User: The target is a MaoC-like domain-containing protein from the Patescibacteria group, possibly a single domain: MKFEDINVGYETEPVLCSFSEEDIKAFAKLSGDQSPLHLDDGFARTKGYKGRLAHGLLVASKFSYLVGMVIPGKDSLYLSQNLNFHRPILAGEKFKVKGTVVSKSESTKIVEIKMEIFDSEGRVAVEGRALVKII

The starting binder is a nanobody, numbered sequentially along its chain: QVQLQESGGGLVQAGGSLRLSCAASGYTFSDLIMGWYRQAPGKEREFVAAIFPSGSTVYADSVKGRFTISRDNAKNTVYLQMNSLKPEDTAVYYCAAEHGRSSTKVYWGQGTQVTVSS

In silico complex, binder last:
Amino acid sequence: MKFEDINVGYETEPVLCSFSEEDIKAFAKLSGDQSPLHLDDGFARTKGYKGRLAHGLLVASKFSYLVGMVIPGKDSLYLSQNLNFHRPILAGEKFKVKGTVVSKSESTKIVEIKMEIFDSEGRVAVEGRALVKII
Amino acid sequence: QVQLQESGGGLVQAGGSLRLSCAASGYTFSDLIMGWYRQAPGKEREFVAAIFPSGSTVYADSVKGRFTISRDNAKNTVYLQMNSLKPEDTAVYYCAAEHGRSSTKVYWGQGTQVTVSS
């Protein structure tokens, strides 16, 4: 999207996502985070979870999809992202990813985007804000 | 309409520090995107730093690690802490404000001179 076409209040359509056990294993290898919380259902259950958890940063990686592919898309530079992790996402759990434009700066060509991930029960699992420059 | 007044400029030796302030009035300060720009003689005005209502900050590459923007919403003031100053930081520094949510207008202060001697 061009800077002038981005309006404050714009919401992306929620995107339905999930990560398989195979996806989680791949991220564990790539990131080096081999914690059994993410790789072993039995271990996760001993900690009170229904099964293994996707890594918080793997789940949040869908915010990169929003920036790079949806809003603003190409011709953008991802400048910053803060993250708060409220609830885990299980392997195979369906979740939704949404972005909302909350402000834009004419002088810098920077857009501030509120980003949210909702778990399968509709509760906020991950949220944060991004600054993205339109180049 | 937003009115902006910069202060804290002056003459400083290379390697030294200065703190610029910008007092804002005429709008709800906590909703503003605040920024600092600078203009050296014979050059175009260039971006230095900005701070969003969320507290998120952005810096020009030339000042990263040396300058810090901050805001005090109770005092309606934005600050620029400038450390490890270099002669190339010599410029008039301007405070800028934008409503971000509802207006495309950028409000500018009158500027404060910063001179860094070698």

Where do they meet?

Expert: Mainly along the target's strand and loop from V102 to T108, and on neighbouring strand residues I110, E112 and L131. All structures and binding effects here come from computation, not experiment.

User: Take T57→Q with E98→D. In CDR2, T57 grazes target L131. In CDR3, E98 hydrogen-bonds to target S105 and S107 and the backbone of E106 and S107. Does this make a better binder?

Expert: No, a worse one is predicted, with no reliable pose. Aspartate may be too short to reach those partners, though either substitution could be responsible.

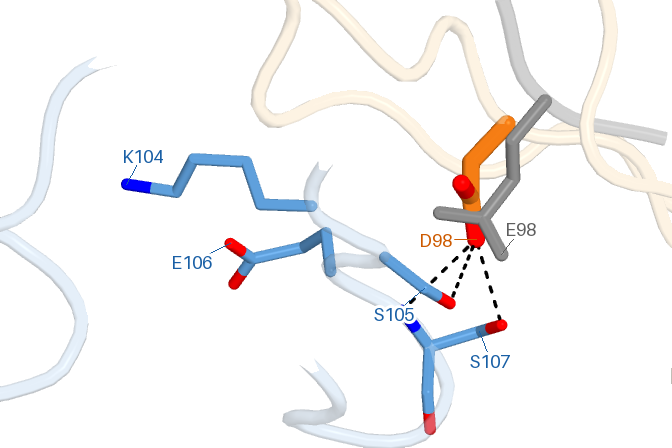
E98→D beside target K104 to S107, with the old side chain gray, the new one orange and the target blue. Each close-up shows one of several predicted models, with close polar atoms joined by dashes; the text counts only contacts that most of the models share.

User: From the start again, would you expect G100→S with R101→K in CDR3 to loosen the hold? G100 makes a backbone-to-backbone hydrogen bond with target K104, and R101 brushes target V8 and V102.

Expert: No, the predicted hold tightens, making this the best design so far. S100 keeps the backbone bond and K101 packs against V8. That packing may help, or serine may steady the loop.

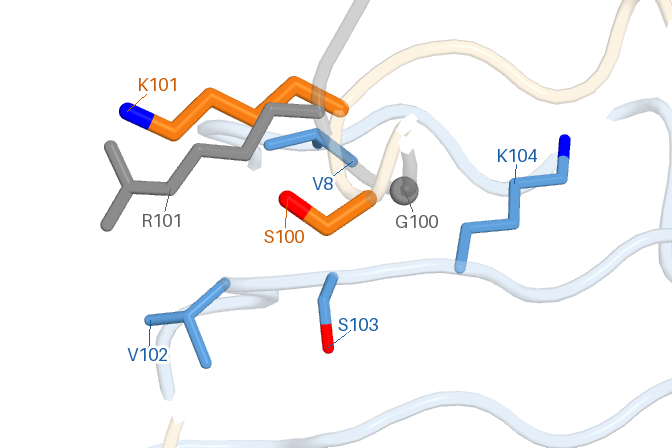
G100→S and R101→K near target V8, V102, S103 and K104.

User: Gain, loss or no change from adding V58→Y? This CDR2 valine rests on target I110.

Expert: No change is predicted, so valine stays. The larger ring reaches target L79 as well as I110, without evident benefit.

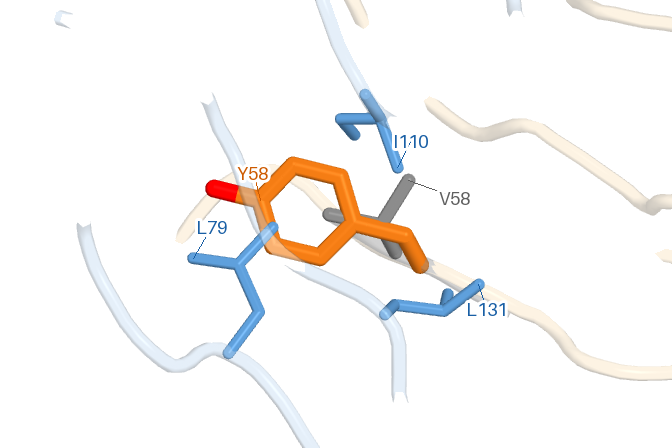
V58→Y with target L79, I110 and L131.

User: A50, in CDR2, has no steady target contact. A50→S: good idea or bad idea for binding?

Expert: Neither, really. Predicted binding holds steady and alanine stays. Serine finds no lasting target partner either.

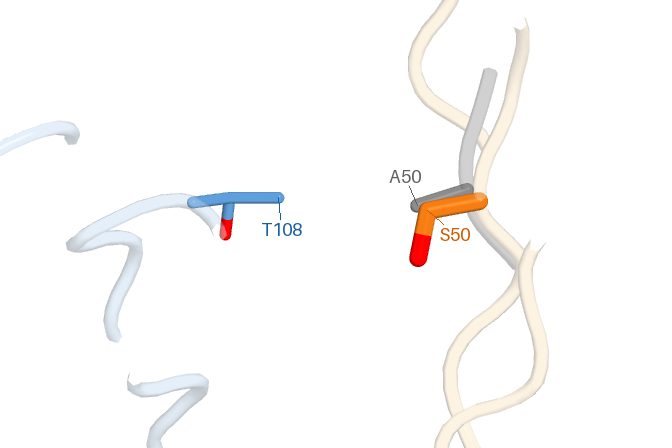
A50→S near target T108.

User: S56, in CDR2, packs against target L131. If S56→M were made, would binding suffer?

Expert: No, predicted binding improves, and this becomes the best design so far. Methionine lies against target S80, R129, A130 and L131. Its long, flexible, nonpolar side chain probably covers strand surface that serine cannot reach.

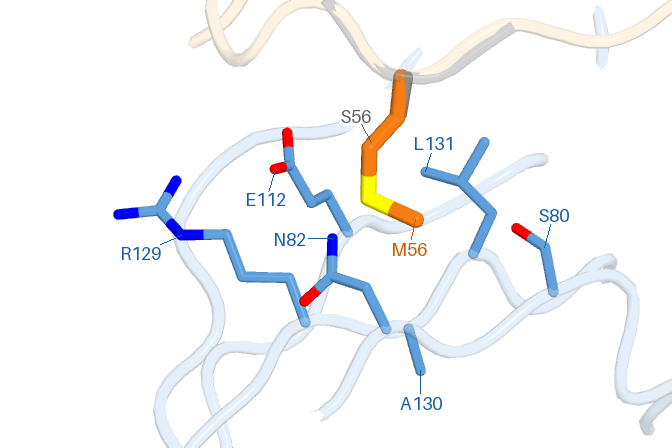
S56→M among target S80, N82, E112, R129, A130 and L131.

User: Do F52→Y and S100→D make a better binder? F52, in CDR2, sits on target S105, I110 and L131, while S100 has the backbone bond to target K104.

Expert: No, a far worse one is predicted, lacking a dependable pose, so both are dropped. Burying a hydroxyl among nonpolar residues could be costly, as could the new charge, but their effects can't be separated.

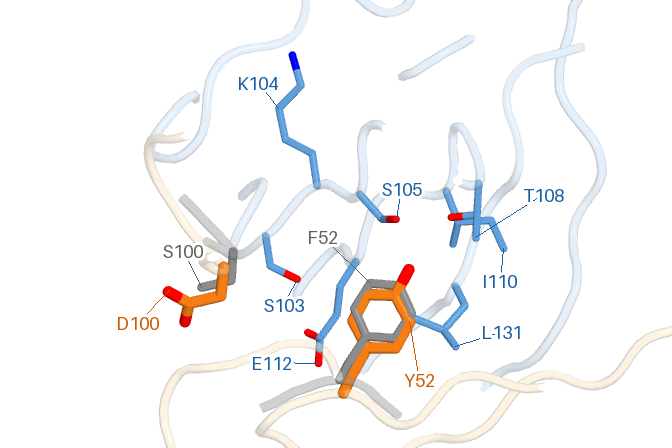
F52→Y and S100→D near target S103, K104, S105, I110 and L131.

User: Would you expect S54→T with S103→A to loosen the hold? In CDR2, S54 hydrogen-bonds to target E112. The binder's S103, in CDR3, grazes target E106.

Expert: Yes, the modelled hold loosens, and neither is kept. T54 retains the bond and packs against target E112 and R129, while A103 meets target K104. These contacts don't explain the loss.

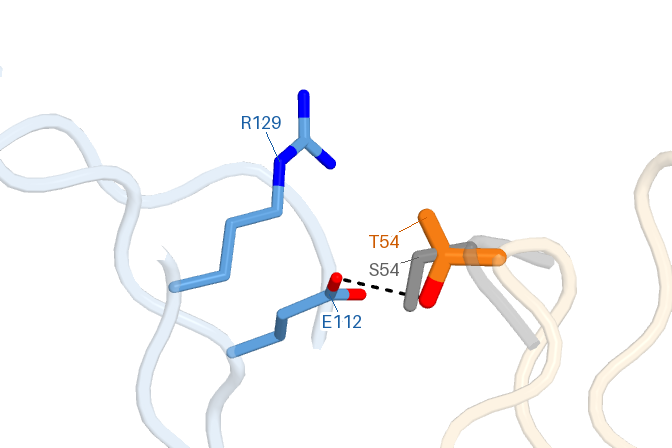
S54→T beside target E112 and R129.

User: Gain, loss or no change from S103→A alone, replacing that light touch on target E106?

Expert: No change is predicted, although alanine packs against target K104, S105 and E106. Serine stays. This points to T54 as the previous candidate's problem, perhaps because its extra methyl fits awkwardly.

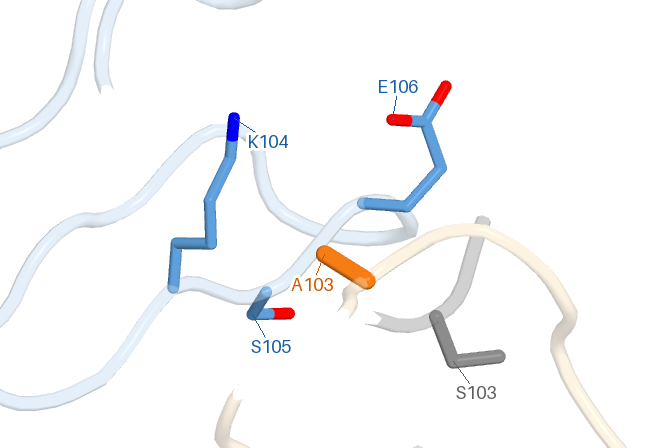
Binder S103→A beside target K104, S105 and E106.

User: V58→Y, S100→H and T104→S together: good idea or bad? V58 rests on target I110, S100 bonds to target K104's backbone, and CDR3's T104 skims target E106.

Expert: Good idea: predicted affinity rises, and all three enter the best design so far. H100 keeps the backbone bond, hydrogen-bonds to target S103 and the V102 backbone, and packs against that serine. Y58 adds target L79, while binder S104 has no steady contact. F52 gains target S103, though M56 loses target S80 and E98 packs less on target S107. Since Y58 was neutral earlier, histidine's polar ring is the likeliest contributor, but no candidate isolates it.

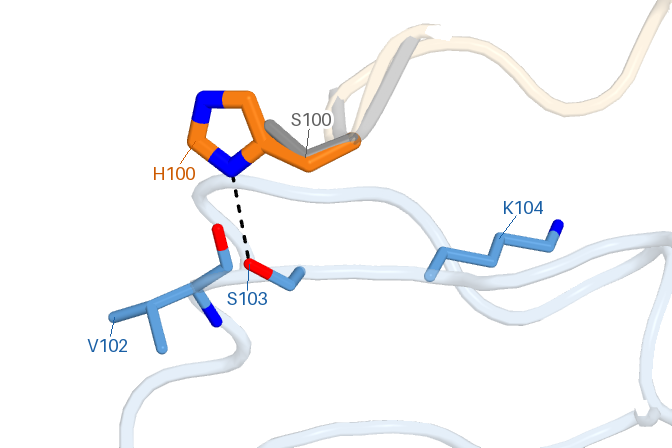
S100→H with target V102, S103 and K104.

User: Would binding suffer from H99→P with S103→A? In CDR3, H99 only brushes target K104, and binder S103 brushes target F3, K104 and E106.

Expert: No, it is predicted to hold steady, and neither is adopted. P99 still grazes K104, and A103 grazes E106. Both positions seem peripheral.

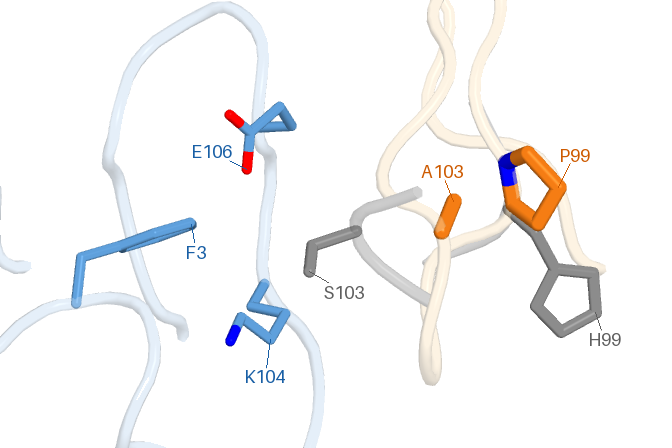
Binder H99→P and S103→A near target F3, K104 and E106.

User: Do E98→H, H100→Q and S103→H make a better binder? E98 bonds to target S105 through S107, H100 bonds to target V102 through K104, and binder S103 lightly touches target F3, K104 and E106.

Expert: No, the prediction is far worse, with no trustworthy pose, so all are discarded. Disturbing both hydrogen-bonding positions at once plausibly unseats CDR3.

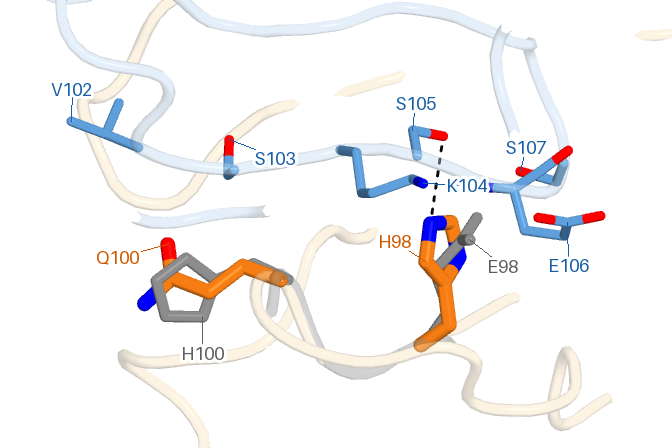
E98→H and H100→Q along target V102 to S107.

User: Would you expect M56→N, Y58→V and H100→S to loosen the hold? M56 now covers target E112, R129, A130 and L131, Y58 covers target L79 and I110, and H100 bonds to target V102 through K104.

Expert: Yes, the predicted hold loosens greatly, and none is kept. N56 hydrogen-bonds to E112 but packs only on L131, V58 loses L79, and S100 retains just the K104 backbone bond. E98 regains packing on target S107, while F52 loses target S103. The new bond apparently cannot offset the combined losses.

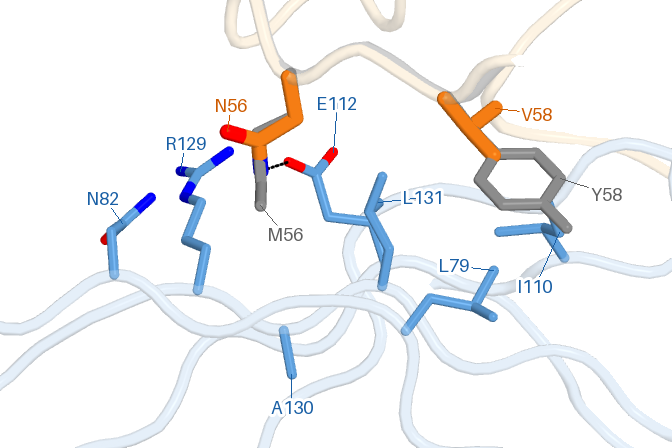
M56→N and Y58→V near target L79, I110, E112, R129, A130 and L131.

User: Gain, loss or no change from Y58→I with E98→L? Y58 lies on target L79 and I110, and E98 bonds to target S105 through S107.

Expert: A large predicted loss, without a credible pose, so both are rejected. Leucine's side chain cannot hydrogen-bond, which is the likelier cause, though I58 may contribute.

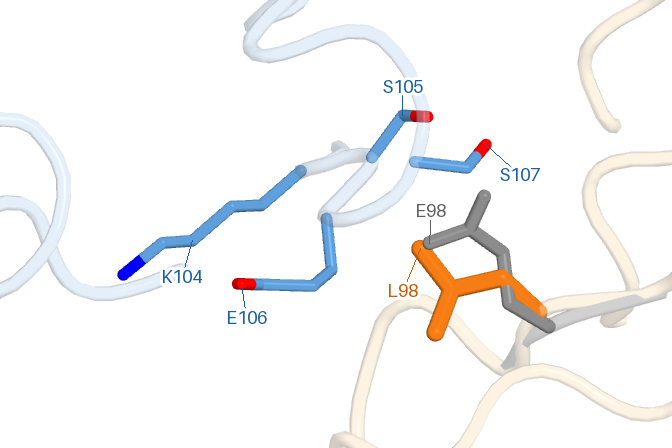
E98→L, laid onto the earlier design's pose, beside target K104 to S107.

User: F52 packs against target S103, S105, I110 and L131. F52→G: good idea or bad?

Expert: Bad idea: predicted binding drops sharply, and phenylalanine stays. Glycine makes no steady contact, and H100 loses its hydrogen bond to target S103. The ring appears both to fill this patch and to support CDR3.

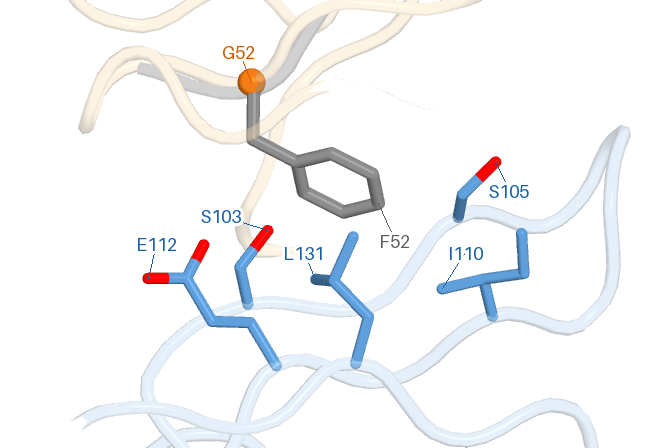
F52→G with target S103, S105, I110, E112 and L131.

User: Would binding suffer from E98→H with K101→F? E98 bonds to target S105 through S107, and K101 rests on target V8.

Expert: Yes, severely in the prediction, and no convincing pose emerges. Neither is kept. Every candidate replacing E98 loses its pose, which implicates the glutamate, although each also carries another substitution.

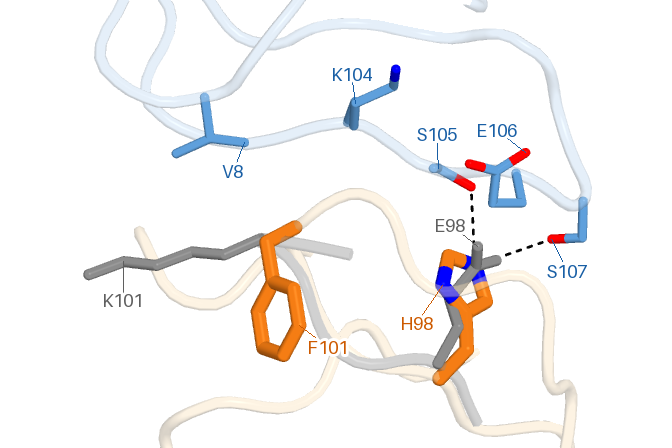
E98→H and K101→F near target V8 and K104 to S107.

User: Which design is best overall?

Expert: The one carrying S56→M, V58→Y, G100→H, R101→K and T104→S: QVQLQESGGGLVQAGGSLRLSCAASGYTFSDLIMGWYRQAPGKEREFVAAIFPSGMTYYADSVKGRFTISRDNAKNTVYLQMNSLKPEDTAVYYCAAEHHKSSSKVYWGQGTQVTVSS

It is predicted to bind far better than the start, with a confidently modelled interface.

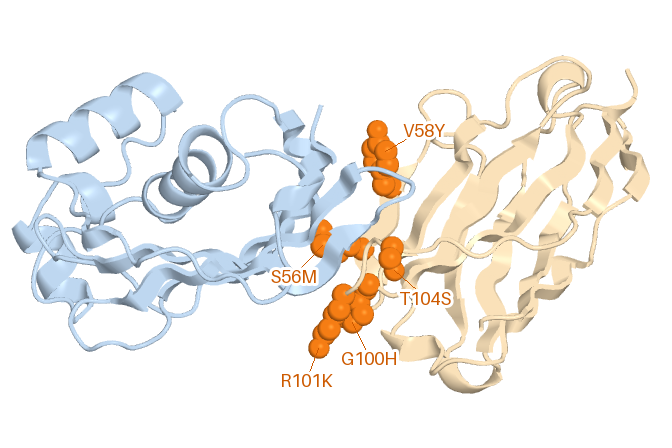
The final complex, with the target pale blue, the binder pale orange and side chains differing from the start as orange spheres.

User: So what does this target want from a binder?

Expert: The predictions favor hydrogen bonds along its V102 to S107 stretch, with nonpolar packing alongside. On the binder, that means glutamate at 98, phenylalanine at 52 over target I110 and L131, and a long nonpolar side chain like methionine at 56. Small, polar S54 suits target E112. H100 and K101 are favored too, though only as parts of combinations.

Binder I33, Y37, F47 and V106 also contact the target's S105 to T108 stretch, but are never varied. Positions 50, 99 and 103 tolerate the substitutions tried, and 58 accepts valine or tyrosine. The predictions argue against removing the ring at 52 and, less directly, against replacing E98, branching at 54 or putting a short polar residue at 56.